Editing a minibinder against 3-hydroxyisobutyryl-CoA hydrolase

The binder covers two regions of this Micrococcaceae hydrolase: a nonpolar helical face edged with acidic side chains, and a set of nonpolar patches set among arginines and lysines. Two helices of the 82-residue minibinder lie on the first, and its long tail, rich in aspartate and phenylalanine, spreads over the second. However plausible they look, all structures and binding effects here are computed, and none is measured.

Target sequence: MDAHVLVESHAGLGVLTLNRPDKINALTPSMVNTIGATLRAWRYDASISAVVLRGAGERGFCAGGDLAGFHEALERGEHEGFLDVLANEFELAGQISTYAKPIVAIMHGLTLGAGLGLAGAAQVRVVTPDARLGMPETRIGYVPDVGGSLLLGRAPGRVGEHLAATADTVGAGDAVENGLADFCMAQDGADDLLATLQDLARLGAGEVAVGLEVMHGVAPPPSTFTVTQSRAWIDHCYAPEELSDILAELGDSVWPAARGAAERIRGNSPLAVATAIEVVRAARDEDELRGSLEREHRAAAFLMSHPDLAEGIRARVIDKDGAPRWNPADPGEVDVEAIRAILEPEEDEDW

Starting binder: DEDFFKNMSFSEFLHYLVAEAKEFRKTNPDATLEDIKEFLKRIGEKFGYAKKENGWNWFDDDDFDDDDDFDFDDDDDLDDFF

Predicted complex (target, then binder):
């Protein structure tokens, strides 16, 4: 029994609780397998009308994948084993996205990386007022994956490029306004949502679906938000194709926030940032989860053959010096056309 | 019935929605799912309208979380995660 995922059912509602609160529910391969197996079992279970995906503890829904497990595989040169672990996470995102019963993801607190990818695939994506959502992978020489490139690609304008490049998090209002979530629970409804879904599930799957539509439809419009208020310079500065040109636009901007974004991006792997922007842009253009997941897999294979992922994990997890040495260090040396060529599909590709 | 909804909290609305769904099923045993959907959506529309007329905001007005208040590098619990 995997105590790291609590599997419960109650009056027509299946509940999956991520249960590593001391690790902010960081995903292990065992947790991914348990979630997937449970969803397969519930697919044809007439006693289950809907599913809730949530996290234990007060810190957050899920802080992403366990970096220690990734580092061991990279140290041993076991790239294919690591890619197989990623493929299972990607398959789970696809399973969630196409599930015939409603899956409600409740994202409280920190919801990062693979955690956001899985929750973002749900039919109904709810944030609490304390939510902090982001795709921080470029900080360690990696890219948004688990459908994260599509999630960011669907954000309006060039917000997706901005969030991928900076590795910034957003609060609940910006999450809703920029399409990372569907609605924020009102402050006074957080404790009652699960009980309400259980009561609707007793009536049937149709009532759950309609209740969720009603809850979504009554959300008030957002009033003011940091990323939403920054659209003018975001859409302008991230328009260029080359990373060095994007950084020049940000650095030359009259907006202090844009210059700050340039500084944050310069702390991240130039190769990973450029790759992340490209997977986000390609996902926006294709607008299809399967293709986005296949592209993310190609990006993972590409980045694992380069030193920055191992260096990013070294600096954060192993030596904890906060001083990664990126290769290339100069954004001007990144060749976006070469990245695009690597990201193009090949015939008979499997992942 | 705007006065009915204007002082209703979101939590109270959720309980009200469930109660109305139960009563609709009981009093309309031949209702299709589409009939129930239309009924419950009308209730949601009335609630939403009443709340917009009274300036209700689901988010705290001070919910301007600046990204510079959160620092991945200073949180020891995030050392092993993305």
């Amino acid at each position: 029994m995997d105590a790291h995922v609590l599997v419960e059912s109650h009056a027509g509602l299946g509940v999956l609780t991520l249960n590593r609160p001391d690790k902010i529910n960081a995903l292990t391969p065992s947790m991914v397998n348990t979630i997937g197996a449970t969803l397969r079992a519930w697919r044809y279970d007439a006693s289950i009308s809907a599913v809730v995906l949530r996290g234990a503890g007060e810190r957050g829904f899920c802080a992403g994948g366990d970096l220690a497990g990734f580092h061991e595989a990279l140290e041993r040169g076991e790239h294919e084993g690591f890619l197989d672990v990623l493929a299972n996470e990607f398959e789970l995102a696809g399973q969630i996205s196409t599930y015939a019963k409603p899956i409600v993801a409740i994202m409280h607190g920190l919801t990062l990386g693979a955690g956001l990818g899985l929750a973002g695939a749900a039919q109904v994506r709810v944030v609490t007022p304390d939510a902090r959502l982001g795709m921080p992978e470029t900080r360690i020489g990696y890219v948004p994956d688990v459908g994260g490139s599509l999630l960011l690609g669907r954000a309006p304008g060039r917000v997706g490029e901005h969030l991928a490049a900076t590795a910034d998090t957003v609060g609940a209002g910006d999450a809703v306004e920029n399409g990372l979530a569907d609605f924020c629970m009102a402050q006074d409804g957080a404790d009652d949502l699960l009980a309400t879904l259980q009561d609707l599930a007793r009536l049937g799957a149709g009532e759950v679906a309609v209740g969720l539509e009603v809850m979504h439809g009554v959300a008030p419009p957002p009033s003011t938000f940091t990323v939403t208020q920054s659209r003018a310079w975001i859409d302008h500065c991230y328009a260029p194709e080359e990373l060095s040109d994007i950084l020049a636009e940000l650095g030359d901007s009259v907006w202090p926030a844009a210059r700050g974004a340039a500084e944050r991006i310069r702390g991240n792997s130039p190769l990973a940032v450029a790759t992340a922007i490209e997977v986000v842009r390609a996902a926006r253009d294709e607008d299809e989860l399967r293709g986005s997941l296949e592209r993310e897999h190609r990006a993972a294979a590409f980045l694992m053959s380069h030193p920055d992922l191992a260096e990013g994990i070294r600096a954060r997890v192993i030596d904890k010096d906060g001083a990664p040495r990126w290769n290339p260090a100069d954004p001007g040396e990144v060749d976006v056309e070469a990245i695009r060529a690597i990201l193009e599909p090949e015939e008979d590709e499997d992942w | 019935d705007e006065d009915f909804f204007k002082n209703m909290s979101f939590s109270e609305f959720l309980h009200y929605l469930v109660a109305e769904a139960k009563e609709f099923r009981k009093t309309n045993p031949d209702a299709t799912l589409e009939d129930i959907k239309e009924f419950l959506k009308r209730i949601g529309e009335k609630f939403g309208y009443a709340k917009k007329e009274n300036g209700w905001n689901w988010f705290d007005d001070d919910d301007f979380d600046d990204d510079d208040d959160f620092d991945f590098d200073d949180d020891d619990d995030l050392d092993d995660f993305f």

Each candidate is made from the template, the best design so far, and compared with it. Edits are always in the binder, and the partners they touch are in the target.

Candidate 1 is F13M+L14R+F70E. F13 rests on target V214, L14 on T196 and M215, and F70 on L110 and T169. The predicted effect is negative, and no reliable pose emerges. Putting charges at two nonpolar contacts is a plausible cause.

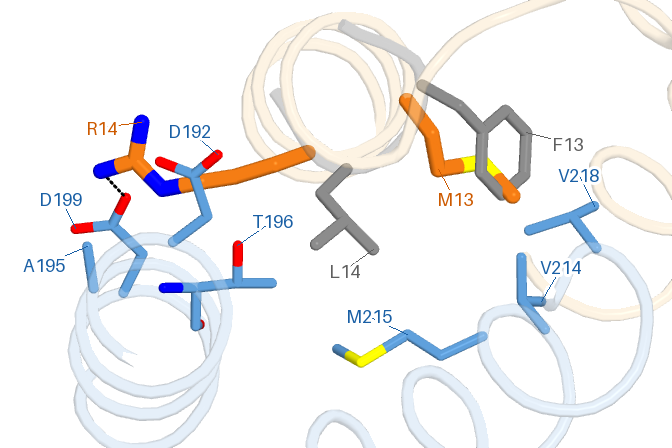
L14R and F13M near target T196, V214 and M215, with old side chains gray, new ones orange and target residues blue. Here and below, any dashes link polar atoms that lie close in one sampled model; the text counts only contacts that most of the models share.

Candidate 2, S11K+A21G+K22R, edits helix 2, where S11 hydrogen-bonds to target D192, A21 grazes L203 and K22 lies against it. Here the predicted effect is negative, with the binder's placement uncertain. Glycine may loosen the helix, and lysine may not reproduce serine's short hydrogen bond.

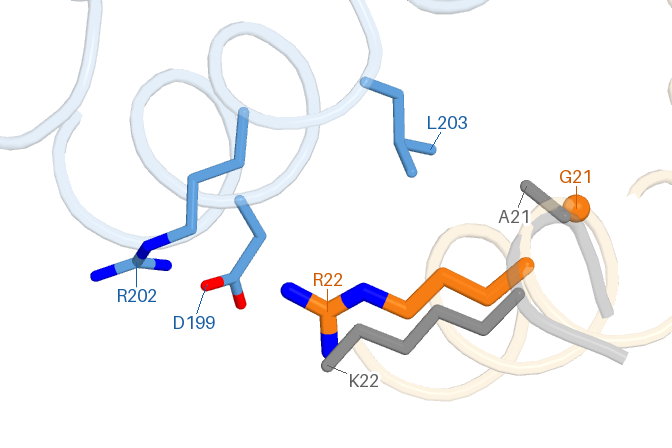
K22R and A21G beside target D199, R202 and L203.

Candidate 3 carries V18F+D67N+D80Q. V18 sits among target T196, D199 and L200, D67 has no lasting partner, and D80 pairs backbone to backbone with L67. The edits have a negative predicted effect and leave no dependable complex. A phenyl ring may be too large for the valine's site.

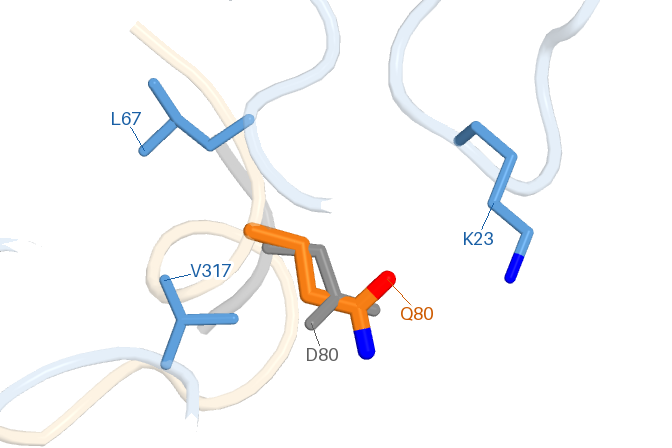
D80Q with target K23, L67 and V317.

Candidate 4 is F10D+S11D+F81Y. F10 covers target M215 and V218, S11 bonds to D192, and F81 fits against K23, A26 and A63. The predicted effect is negative. No pose is trustworthy, but two new carboxylates near target D192 would probably be repelled, and one also replaces a packing ring.

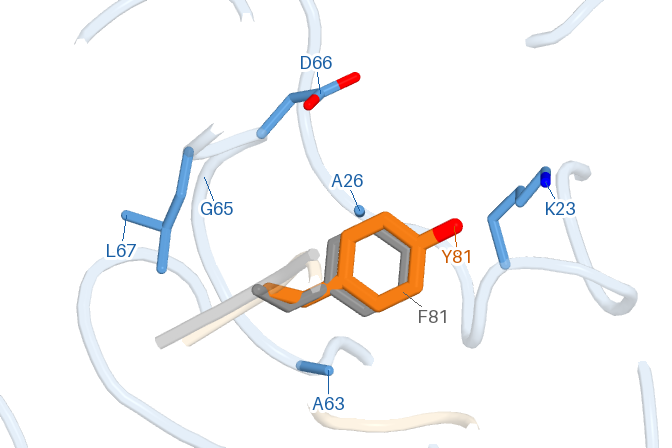
F81Y among target K23, A26 and A63.

Candidate 5, D75N+F81E+F82I, changes the tail. D75 forms a salt bridge with target R59, F81 occupies the patch around A26, and F82 meets L67, P136 and I140. Its predicted effect is negative, and the binding mode is unresolved. Losing both terminal rings and a charge pair may unmoor the tail.

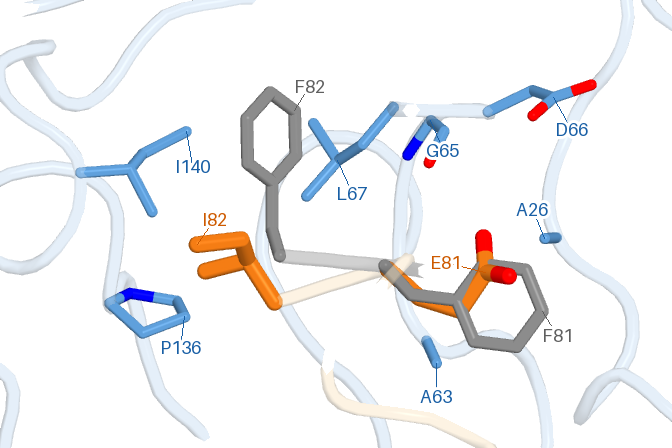
F82I and F81E near target A26, A63, L67, P136 and I140.

Candidate 6 combines H15R+G48L+D66V. H15 hydrogen-bonds to target D192, G48 in helix 3 only brushes V218, and binder D66 has no steady partner. The predicted effect is strongly positive, and this becomes the template. L48 now presses on target V218 and V66 on D130 and R132, while R15 holds no stable contact. Elsewhere, binder L14 gains target D192, and binder F59 gains P129 and M185. Leucine may fill a gap and steady the helix while valine adds nonpolar contact, though no edit can be credited alone.

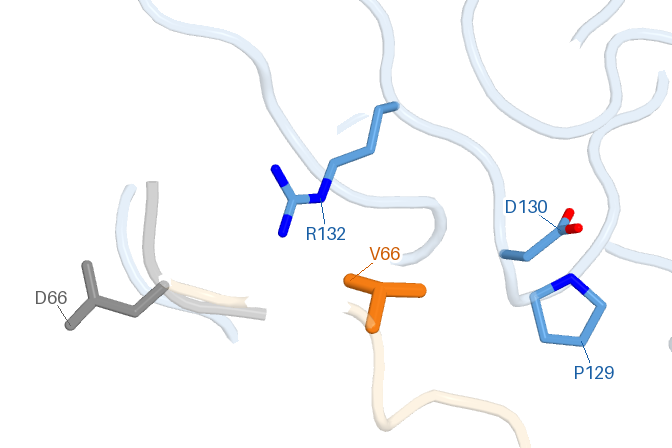
D66V by target P129, D130 and R132, with the old binder laid onto the new pose.

Candidate 7 is R25N+K41R+D71Y. R25 and K41 form salt bridges with target E207 and E213 respectively, and D71 skims R139. A strongly negative predicted effect follows, without a credible pose. Asparagine is short and neutral, so losing the E207 bridge is one likely contributor.

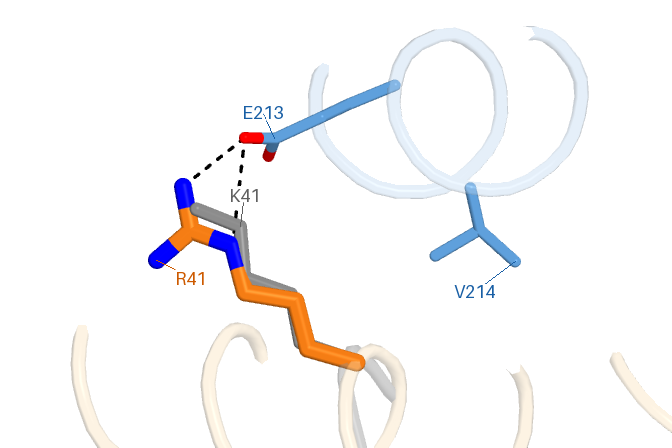
K41R next to target E213 and V214.

Candidate 8 makes S11T+L14F+G44R. S11 bonds to target D192, L14 lies among D192, T196 and M215, and G44 just reaches V214 and V218. The predicted effect is strongly negative, and the binder cannot be placed with confidence. All three side chains grow, which may crowd the helices off the target.

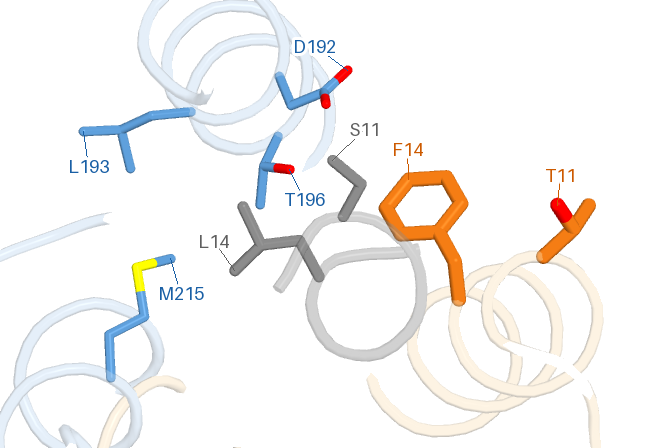
L14F and S11T near target D192, L193, T196 and M215, with the variant laid onto the earlier design's pose.

Candidate 9 is F64W+D79E+F82L. F64 lies on target P129 and C184, and D79 pairs with K320. Binder F82 contacts P136, R139, I140 and R316, with a backbone bond to G65. Together the edits have a negative predicted effect. W64 extends to target P222 and S223, E79 keeps the salt bridge, and L82 retains I140 and G65 but trades P136, R139 and R316 for G64, L67 and E137. Other tail contacts appear, while binder F10, L14 and F59 each lose a partner. The missing terminal ring or these distant shifts could be responsible.

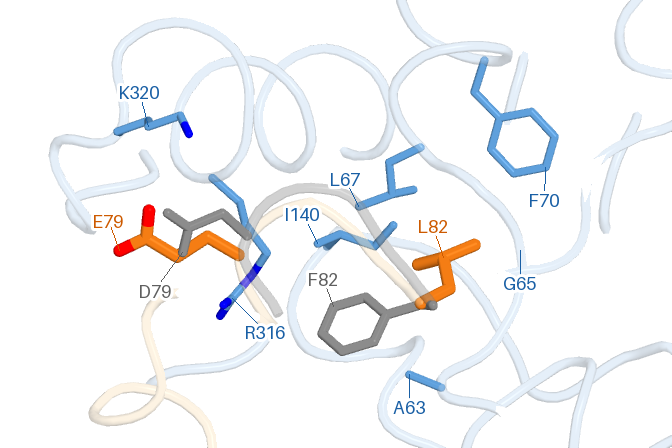
F82L and D79E with target G65, L67, I140, R316 and K320.

Candidate 10 brings V18R+L33I+K41D. V18 nestles against target T196, D199 and L200, L33 touches G206, and K41 pairs with E213. The predicted effect is large and negative, with no convincing complex. Arginine probably fits poorly in the valine's space, and aspartate would face a like charge at E213.

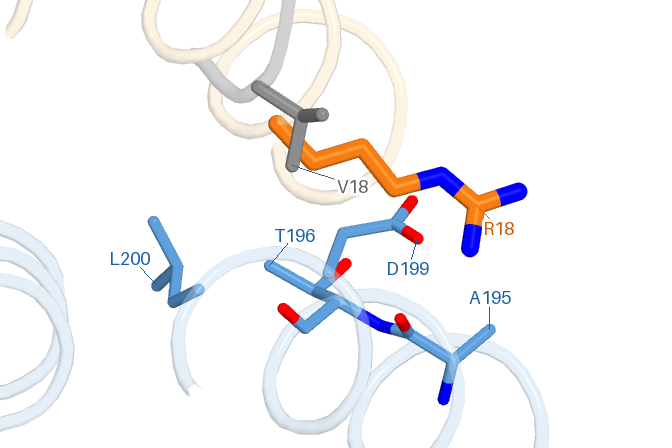
V18R among target A195, T196, D199 and L200.

Candidate 11 is D68I+D75N+D80E. D68 lightly touches target R132, D75 bridges to R59, and D80 sits loosely near L67, V317 and K320. The predicted effect is negative. I68 finds little to hold and N75 loses the bridge, although E80 gains one with target K23 and a backbone bond to L67. Contacts around helix 2 also shift. Both candidates with D75N fare worse, suggesting that this charge matters, but neither isolates it.

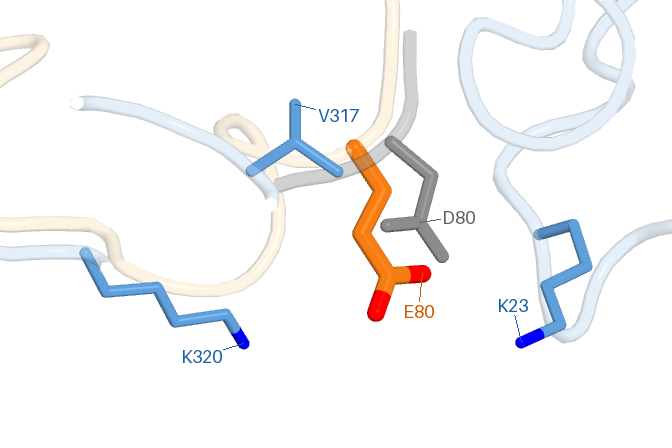
D80E beside target K23, V317 and K320.

Candidate 12 carries L14Q+K37R+F82Y. L14 contacts target D192, T196 and M215, K37 leans on V210, and binder F82 lies against P136, R139, I140 and R316. This time the predicted effect is positive, and all three edits enter the template. Q14 still packs against target T196 and M215 while hydrogen-bonding to T196 and the G189 backbone. R37 keeps V210 and adds a salt bridge to E213. Y82 preserves the ring's contacts, reaches L67 and hydrogen-bonds to R139 and R316. Binder S9 and F10 also gain bonds to target D188. The likely benefit is polar bonding added with most of the packing intact.

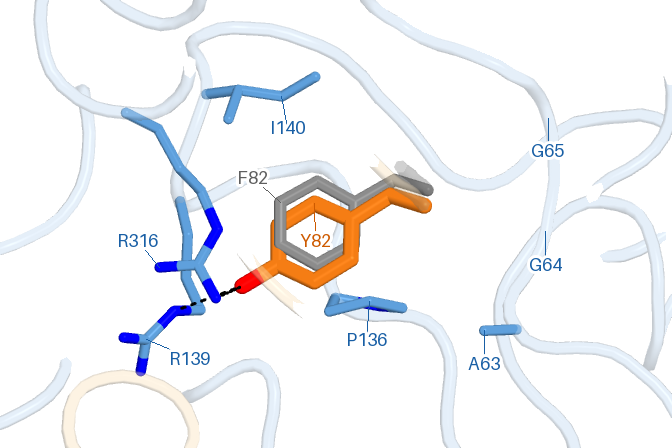
F82Y among target G65, P136, R139, I140 and R316.

Candidate 13 is L48I+F64Y+Y82F. L48 rests on target V218, F64 on P129, A172 and C184, and Y82 bonds to R139 and R316. The predicted effect is roughly neutral, so the template stays. I48 keeps V218, Y64 only brushes P129, and binder F82 exchanges the tyrosine's contacts for a backbone bond to target A114. The contacts do not explain why so little changes, and the result cautions against crediting the previous gain to tyrosine alone.

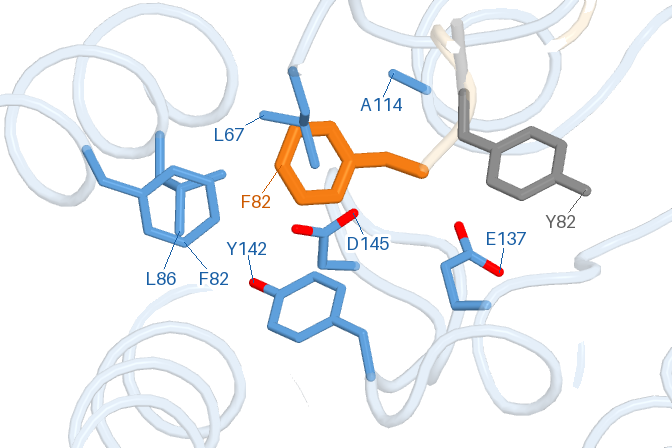
Y82F near target L67, A114, E137 and Y142, with the old binder laid onto the new pose.

Candidate 14 makes S9G+F10Y+F81M. S9 hydrogen-bonds to target D188, F10 lies on A186, V218 and P220, and F81 on K23, A26 and A63. With an essentially neutral predicted effect, these edits are not kept. G9 loses the bond, Y10 holds its packing and bonds to the target V218 backbone, and M81 fills the same patch while reaching I24. Small gains and losses may cancel.

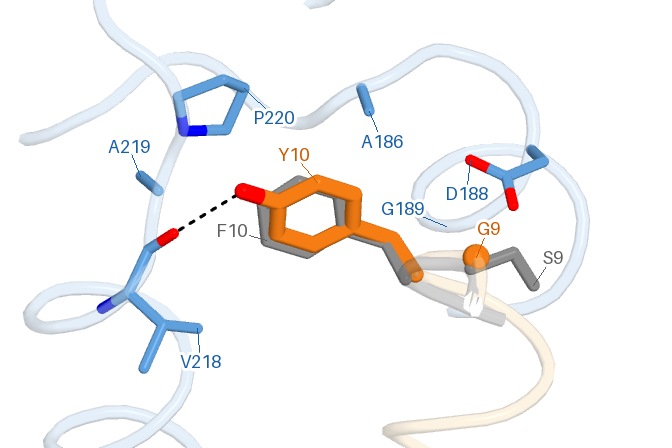
F10Y and S9G by target A186, D188, V218 and P220.

Candidate 15 is F10A+F13Y+L78F. F10 covers target A186, V218 and P220, F13 meets V214, and L78 sits on L110 and L112. The predicted effect is strongly negative, and no pose is reliable. Alanine would give up most of the ring's packing, though the added hydroxyl at 13 or bulk at 78 could also hurt.

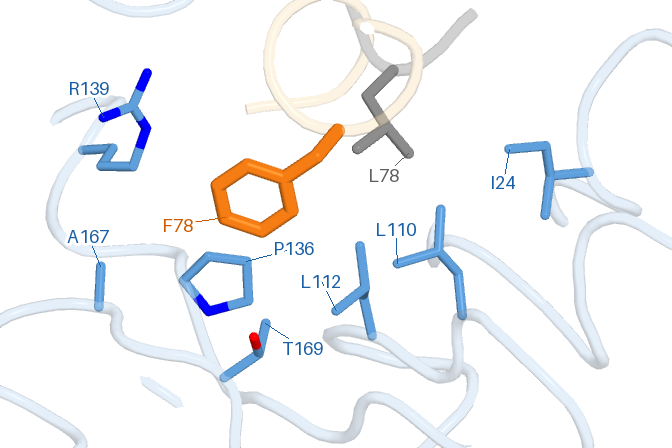
L78F near target L110, L112, P136 and T169.

Candidate 16 combines R25K+K46R+F64Y. R25 pairs with target E207, K46 has no regular partner, and F64 rests on P129, A172 and C184. The predicted effect is about neutral, leaving the template unchanged. K25 preserves the salt bridge and bonds to the target L203 backbone, R46 stays free, and Y64 moves to T224. Binder D79 gains a bridge to target R316, while binder I36 loses E207. Either positive side chain seems to serve at 25.

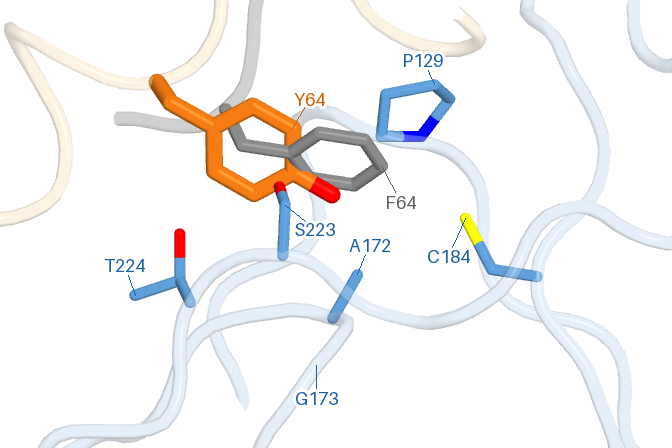
F64Y with target P129, A172, C184 and T224.

The best design overall is candidate 12, which carries L14Q+H15R+K37R+G48L+D66V+F82Y. Its predicted binding is far better than that of the start, and its interface is modelled with confidence, including a salt bridge from binder R15 to target D192.

Final binder: DEDFFKNMSFSEFQRYLVAEAKEFRKTNPDATLEDIREFLKRIGEKFLYAKKENGWNWFDDDDFDVDDDFDFDDDDDLDDFY

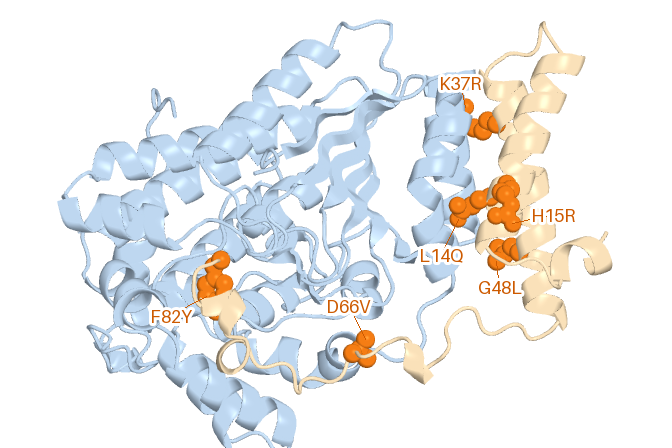
The whole final complex, with the target pale blue, the binder pale orange and side chains that differ from the start as orange spheres.

On the helical face, the predictions favor nonpolar binder residues over the target's V210, V214 and V218: a ring at 10, F13, L17, L40, F47, and leucine or isoleucine at 48. They also favor a compact valine at 18, against target L200. Around this core they prefer hydrogen-bonding S11 and Q14, with positive charges at 15, 25 and 37 facing target D192, E207 and E213.

Along the tail, the favored pattern is nonpolar side chains at 66, 70, 72 and 78, phenylalanine or methionine at 81, and an aromatic ring at 82. Between them, aspartates at 73, 75, 77 and 80 meet target R139, R316, R59 and K320.

The predictions argue against removing the ring at 10 or 82, enlarging 18, placing arginine or phenylalanine at 14, setting acids opposite the target's acidic rim, and neutralizing 25 or 75. Because every candidate changes several residues, each preference is an inference from edits made together.